Interviewer: What surface does the binder cover? The target is a helix-turn-helix transcriptional regulator from Enterobacterales, and the binder is a nanobody, with each chain numbered sequentially.

Target: MDKKYKIIRAREVMNLIGFRARSSFDYFYKDPENHFPAPVNITKSRYGWVSSEVDAWLAERLEARGRNNPGKDA

Starting nanobody: QVQLVESGGGLVQAGDSLTLSCAASGRTSIIRALGWFRQHPGKEREFVASIIVFSGNTYYADSVKGRFTISRDDVKNMVYLQMNSLKPEDTAVYYCAAIGRAYGGDEPYLEFYWGQGTQVTVSS

Modelled complex:
Amino acid sequence: MDKKYKIIRAREVMNLIGFRARSSFDYFYKDPENHFPAPVNITKSRYGWVSSEVDAWLAERLEARGRNNPGKDA
Amino acid sequence: QVQLVESGGGLVQAGDSLTLSCAASGRTSIIRALGWFRQHPGKEREFVASIIVFSGNTYYADSVKGRFTISRDDVKNMVYLQMNSLKPEDTAVYYCAAIGRAYGGDEPYLEFYWGQGTQVTVSS
């Protein structure tokens, strides 16, 4: 399948990683402790995220959780 | 919310191939990535491979690159680990894992799910 590089906006990122409230997502991605990819400006006031960077972050999150918390997460 | 069930483990000889399967059921639409981990006797679990639902991109531990291939069947909600050129050091319990978005919650976190594991034993 085509793995094209694209810019995705906050709503799509939120759906991809599981946030429901925009304010919670805004706090999350701006907190340097989460190491979330920085947004990319489309214009001075519009921004999004590189989809491949979000993918890589999620892959790293899975790897880290599997080592440190292999049991129950509910 | 999500159940993961592995199958396909067994006893094989060095150099053999084996395919592990992981069936996902329940609220599978929340799944955002799936992967395989393994646990050697007396050791901590280690990452083997992962696949991202959104992109189909795959990631591998260095120790299995070129020998193992992860793949996914979206229609069947199945994830596979094709293991070629098996070595005695691949002997481990293999676990399917998934990470996905929290259902029903407002908390900024991802949920993580394990399977029960399937034993792979590679004899020399």

Designer: It covers the target's helix running from D55 to G66, plus a neighbouring stretch from N15 to R20 that passes from helix into loop. Every structure and outcome here is predicted, and none rests on a binding measurement.

Interviewer: Each candidate is built on the baseline, the best design so far. Does D106->N in CDR3 gain or lose affinity?

Designer: It is predicted to lose affinity. The binder's D106 only grazes the target's R20 and S24, and the candidate cannot be placed reliably. Removing a negative charge near an arginine may cost some attraction. We keep D106.

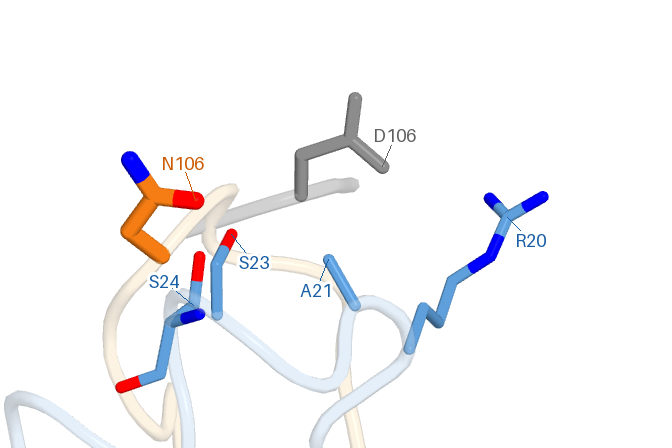
D106->N laid onto the earlier pose near the target's R20 and S24, with the old side chain gray, the new one orange and target residues blue. Only one of the repeated predictions is pictured each time, with dashes for its possible hydrogen bonds; the text follows the consensus of the predictions, so the two can differ.

Interviewer: Is G104->W, also in CDR3, beneficial, detrimental or neutral?

Designer: Beneficial, by prediction. The glycine's backbone hydrogen-bonds to the target's R20, while the tryptophan makes no consistent contact. However, the binder's R101 gains a hydrogen bond to the backbone of I17, and its Y103 to those of G18 and R20, although its L110 leaves W57. Replacing a flexible glycine may settle the loop. This becomes the baseline.

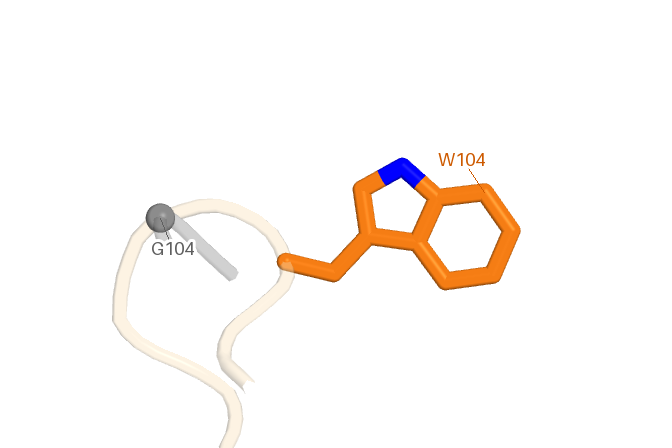
G104->W with the old binder laid onto the new pose and no target residue near enough to draw.

Interviewer: Does P108->G, further along that loop, retain less affinity than the baseline?

Designer: Yes, it is expected to retain less. The proline rests against the target's F19 and S24, and with glycine no dependable binding arrangement emerges. The ring probably supplies both nonpolar surface and stiffness, so it stays.

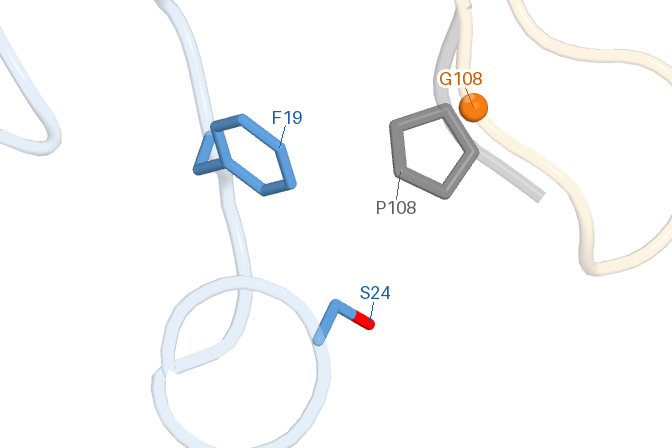
P108->G laid onto the earlier pose beside the target's F19 and S24.

Interviewer: Does F54->L/Y109->N gain or lose?

Designer: It loses predicted affinity. F54 in CDR2 lies against the target's E12, N15 and L16, whereas Y109 in CDR3 has no stable partner. The candidate's placement is uncertain. Leucine may cover that patch less well, but either substitution could be responsible, and neither is kept.

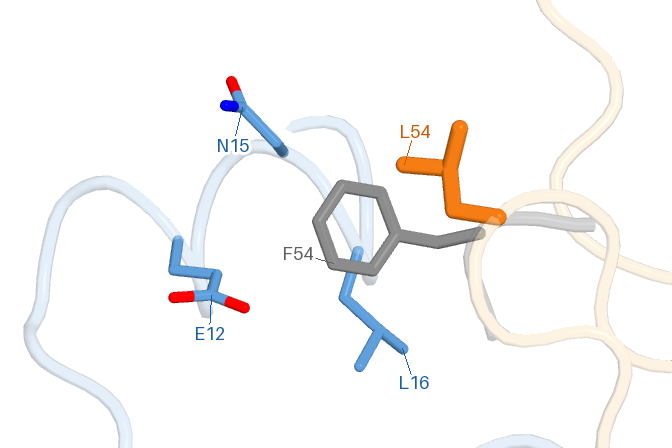
F54->L laid onto the earlier pose near the target's E12, N15 and L16.

Interviewer: How would you label R32->Q/I52->V/Y59->K?

Designer: Detrimental, as computed. R32 in CDR1 hydrogen-bonds to the backbone of the target's N15 and L16. In CDR2, I52 meets the target's L16, D55, L58 and A59, and Y59 covers D55 and A59. Shortening two side chains and removing a ring plausibly thins this coverage, but the new contacts are unresolved and I cannot divide the blame. The baseline stands.

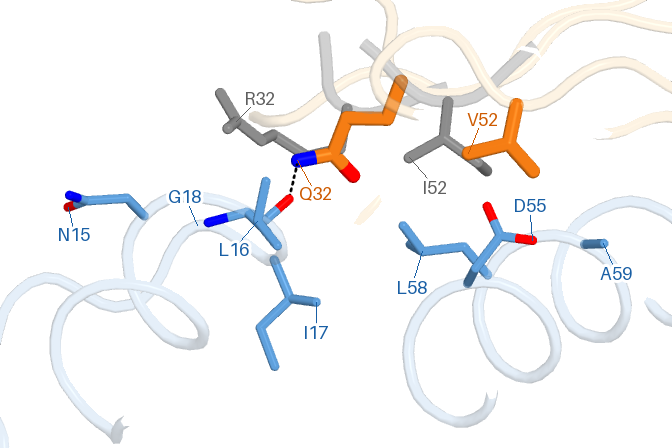
R32->Q and I52->V with the target's N15 to G18, D55, L58 and A59.

Interviewer: Does N57->A in CDR2 retain less affinity?

Designer: No, it is predicted to hold more. Alanine gives up the asparagine's hydrogen bond to the target's D55 but still touches that residue. The binder's Y59 gains a hydrogen bond to the backbone of A56, while its R27 comes near the target's like-charged R20. Perhaps the smaller side chain lets CDR2 sit better. A57 is carried forward.

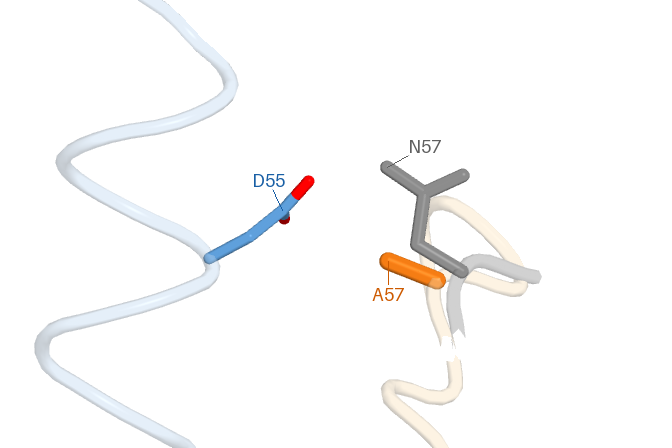
N57->A next to the target's D55.

Interviewer: On this baseline, does P108->G gain or lose?

Designer: It loses heavily in the prediction. Proline again lies against the target's F19 and S24, and glycine again leaves the complex poorly defined. Losing on both backgrounds strengthens the case for keeping the ring.

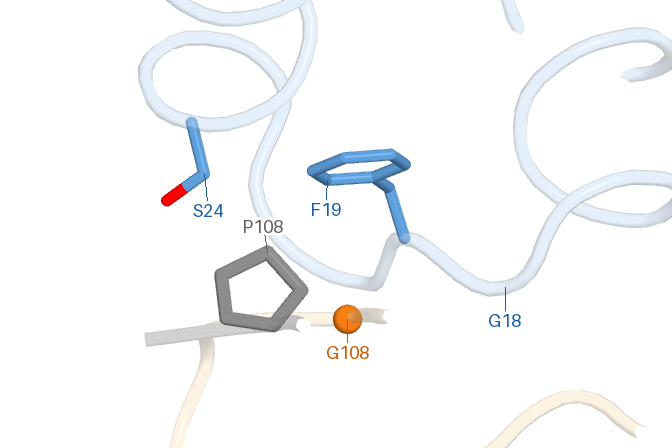
P108->G near the target's G18, F19 and S24.

Interviewer: Which label fits A33->L/L34->E/Y103->M?

Designer: Strongly detrimental, in the model. In CDR1, A33 touches the target's L58 and L34 brushes L62, while Y103 in CDR3 bonds to the backbone of G18 and R20. No trustworthy arrangement results. Crowding, a charge in a nonpolar setting or the loss of the tyrosine could each contribute. All are dropped.

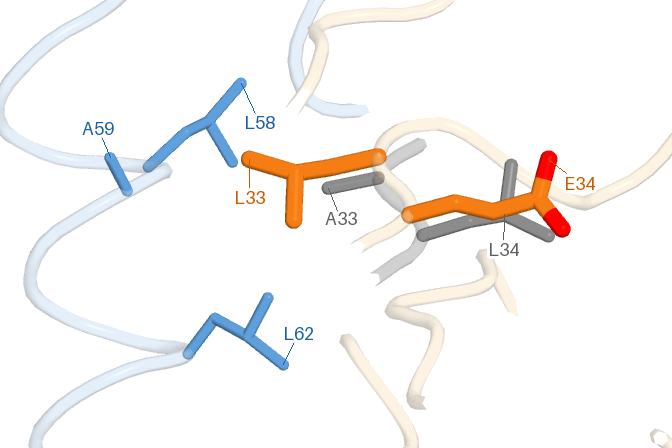
A33->L and L34->E beside the target's L58, A59 and L62.

Interviewer: Does A57->I/R101->E retain less?

Designer: Yes, far less is predicted. A57 sits against the target's D55, and R101 bonds to the backbone of I17 while lying along G18 and F19. Glutamate cannot donate that hydrogen bond, and isoleucine may crowd D55. The candidate has no reliable placement to test either idea, and we discard it.

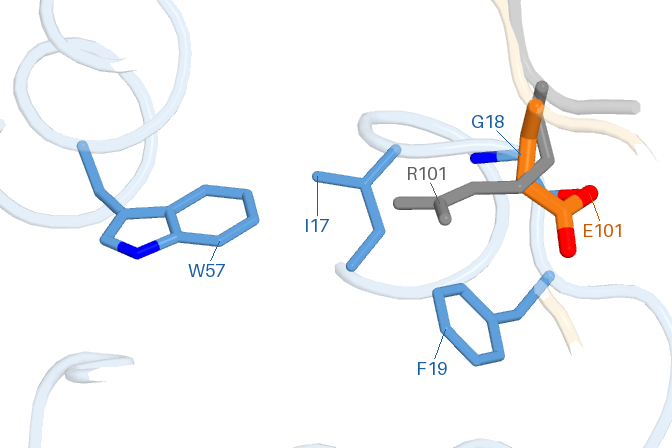
R101->E with the target's I17, G18, F19 and W57.

Interviewer: Is I52->W/R101->E/L110->D a gain or a loss?

Designer: A large predicted loss, so the baseline holds. Besides reversing the charge at 101, it puts a bulky ring where I52 fits among the target's L16, D55, L58 and A59. It also shortens and charges L110, which leans on the target's R61. An aspartate might seem suited to that arginine, but this combination gives no convincing complex.

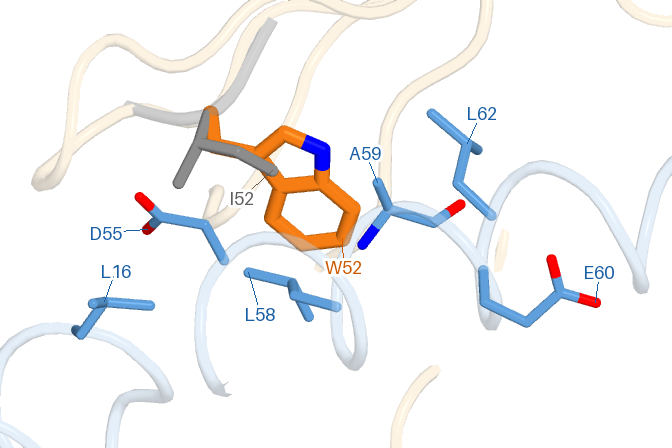
I52->W laid onto the earlier pose among the target's L16, D55, L58, A59 and L62.

Interviewer: What label does A33->V get?

Designer: Neutral, by prediction. Valine keeps alanine's contact with the target's L58 and adds L62. Meanwhile the binder's R32 loses its hydrogen bond to the backbone of L16, and its R27 no longer sits close to R20. These changes may cancel, and the baseline keeps alanine.

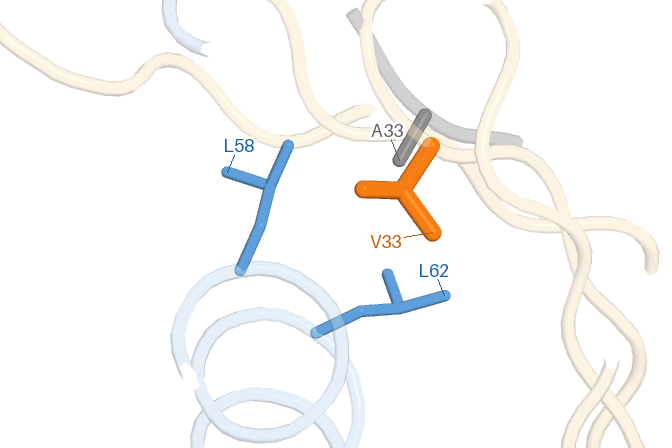
A33->V beside the target's L58 and L62.

Interviewer: Does G35->R/F54->Y retain less?

Designer: Yes, much less, as modelled. G35 in CDR1 just reaches the target's L62, and F54 covers E12, N15 and L16. A long, charged arginine may not fit beside that leucine, and tyrosine adds a hydroxyl to accommodate. The new contacts are uncertain, so I cannot separate the two. Neither stays.

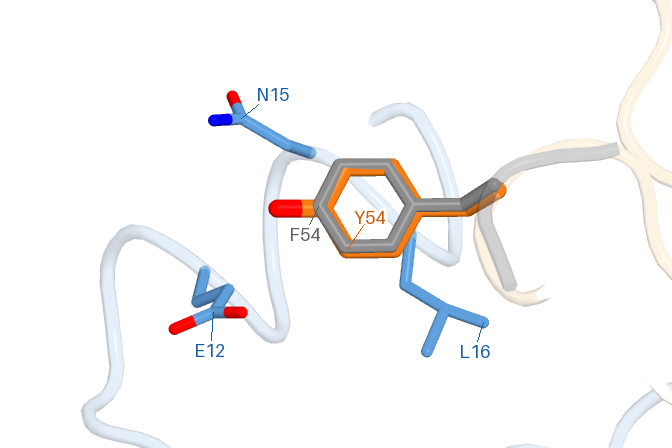
F54->Y laid onto the earlier pose near the target's E12, N15 and L16.

Interviewer: Does Y59->W/R101->K gain or lose?

Designer: It is expected to lose a great deal. Y59 lies over the target's D55, A56 and A59 and bonds to the A56 backbone, while R101 bonds to that of I17. The substitutions preserve aromatic character and charge but alter hydrogen-bonding geometry, which may be why the complex becomes ill-defined. Both are set aside.

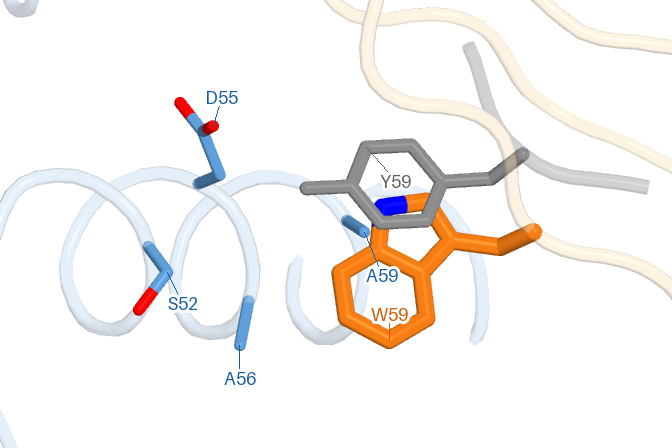
Y59->W with the target's S52, D55, A56 and A59.

Interviewer: How do you label I99->L/E107->D/F112->V, all in CDR3?

Designer: Beneficial, as computed. Leucine keeps isoleucine's contacts with the target's R61 and L62 and adds L58. Valine meets L62 and R65 as phenylalanine does, and neither acid at 107 has a lasting contact. The target's L58 also trades the binder's A33 for R32. A better nonpolar fit is plausible, though no single substitution can claim the gain. All three enter the baseline.

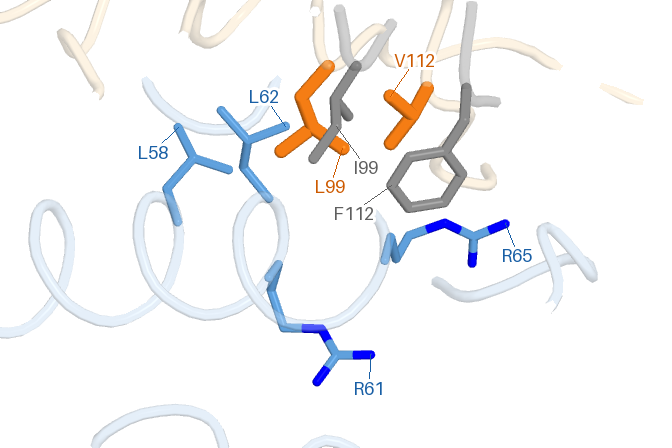
I99->L and F112->V with the target's L58, R61, L62 and R65.

Interviewer: Does A33->V/Y109->G retain less?

Designer: No, it holds more predicted affinity, and both substitutions are kept. A33 now only skims the target's L62, whereas valine contacts L58 and L62. Y109 grazes the target's D73 and A74, whereas glycine makes backbone-to-backbone hydrogen bonds with I17 and G18.

The binder also shifts. Its R32 moves from I17 to L16, R101 settles against I17, and W104 meets G18, while I52 leaves L58 and F54 leaves E12. Glycine may let CDR3 approach more closely. Valine alone is neutral on the earlier baseline, but the background differs, so the credit remains uncertain.

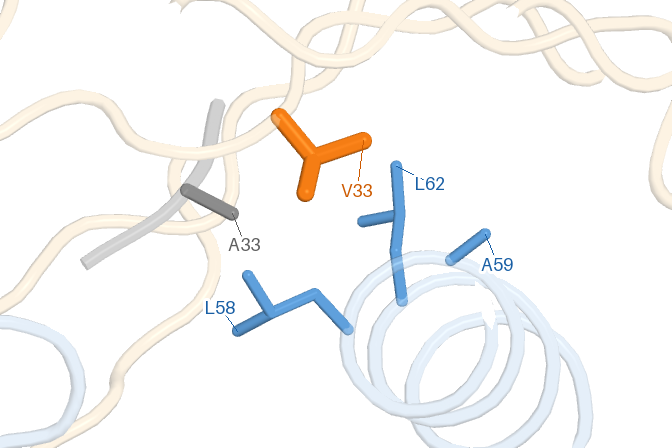
A33->V near the target's L58, A59 and L62.

Interviewer: Does V33->W gain or lose?

Designer: It loses a lot of predicted affinity. Valine nestles against the target's L58 and L62, and with tryptophan the binder finds no well-defined position. The space probably takes only a small side chain, so valine stays.

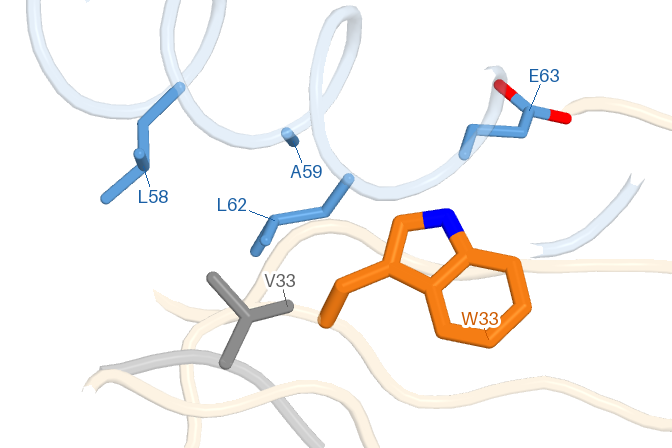
V33->W beside the target's L58, A59, L62 and E63.

Interviewer: And the label for G105->L in CDR3?

Designer: Detrimental, in the prediction. Glycine's backbone bonds to those of the target's G18 and R20, while leucine only brushes G18. The binder's W104 loses its hold on G18 and R20, and its R101 trades contact with I17 for hydrogen bonds to N15. P108 gains contact with I17, apparently without compensating. A side chain here seems to disrupt the close backbone pairing, so glycine stays.

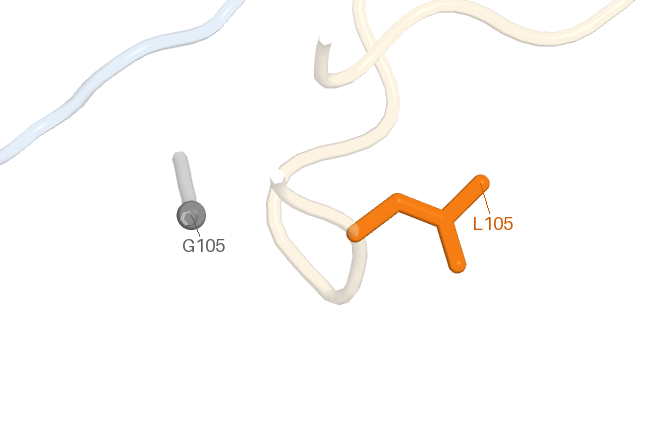
G105->L with the old binder laid onto the new pose and no target residue near enough to draw.

Interviewer: Which design is best overall?

Designer: The one carrying A33->V/N57->A/I99->L/G104->W/E107->D/Y109->G/F112->V. It is predicted to bind far better than the start, with a confidently modelled interface.

Its sequence is: QVQLVESGGGLVQAGDSLTLSCAASGRTSIIRVLGWFRQHPGKEREFVASIIVFSGATYYADSVKGRFTISRDDVKNMVYLQMNSLKPEDTAVYYCAALGRAYWGDDPGLEVYWGQGTQVTVSS

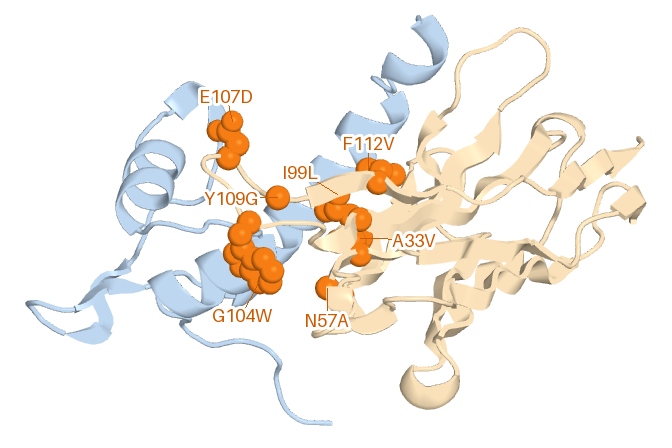
The whole final complex, with the target pale blue, the binder pale orange and side chains that differ from the start as orange spheres.

Interviewer: What does this target want from a binder?

Designer: Around the target's L58 and L62, the predictions favor modestly sized nonpolar side chains, the binder's V33, L99 and V112, with framework F37, F47 and W114 covering the helix from L62 to G66. Near the target's D55 to A59, they favor a small residue at 57, alongside the binder's nonpolar I52 and hydrogen-bonding S55 and Y59.

Along the target's N15 to R20, they favor backbone hydrogen bonds, made by the binder's R32, W104, G105 and G109, with F54 against L16 and R101 against I17 and G18. The binder's acidic D106 bonds to S24, its rigid P108 meets F19, F28, W57 and R61, and its L110 covers I17 and W57.

The predictions argue against tryptophan at binder position 33, leucine at 105, asparagine at 106 and glycine at 108. Replacing R32, I52, F54, Y59 or R101 also looks risky, though those positions change only in combinations.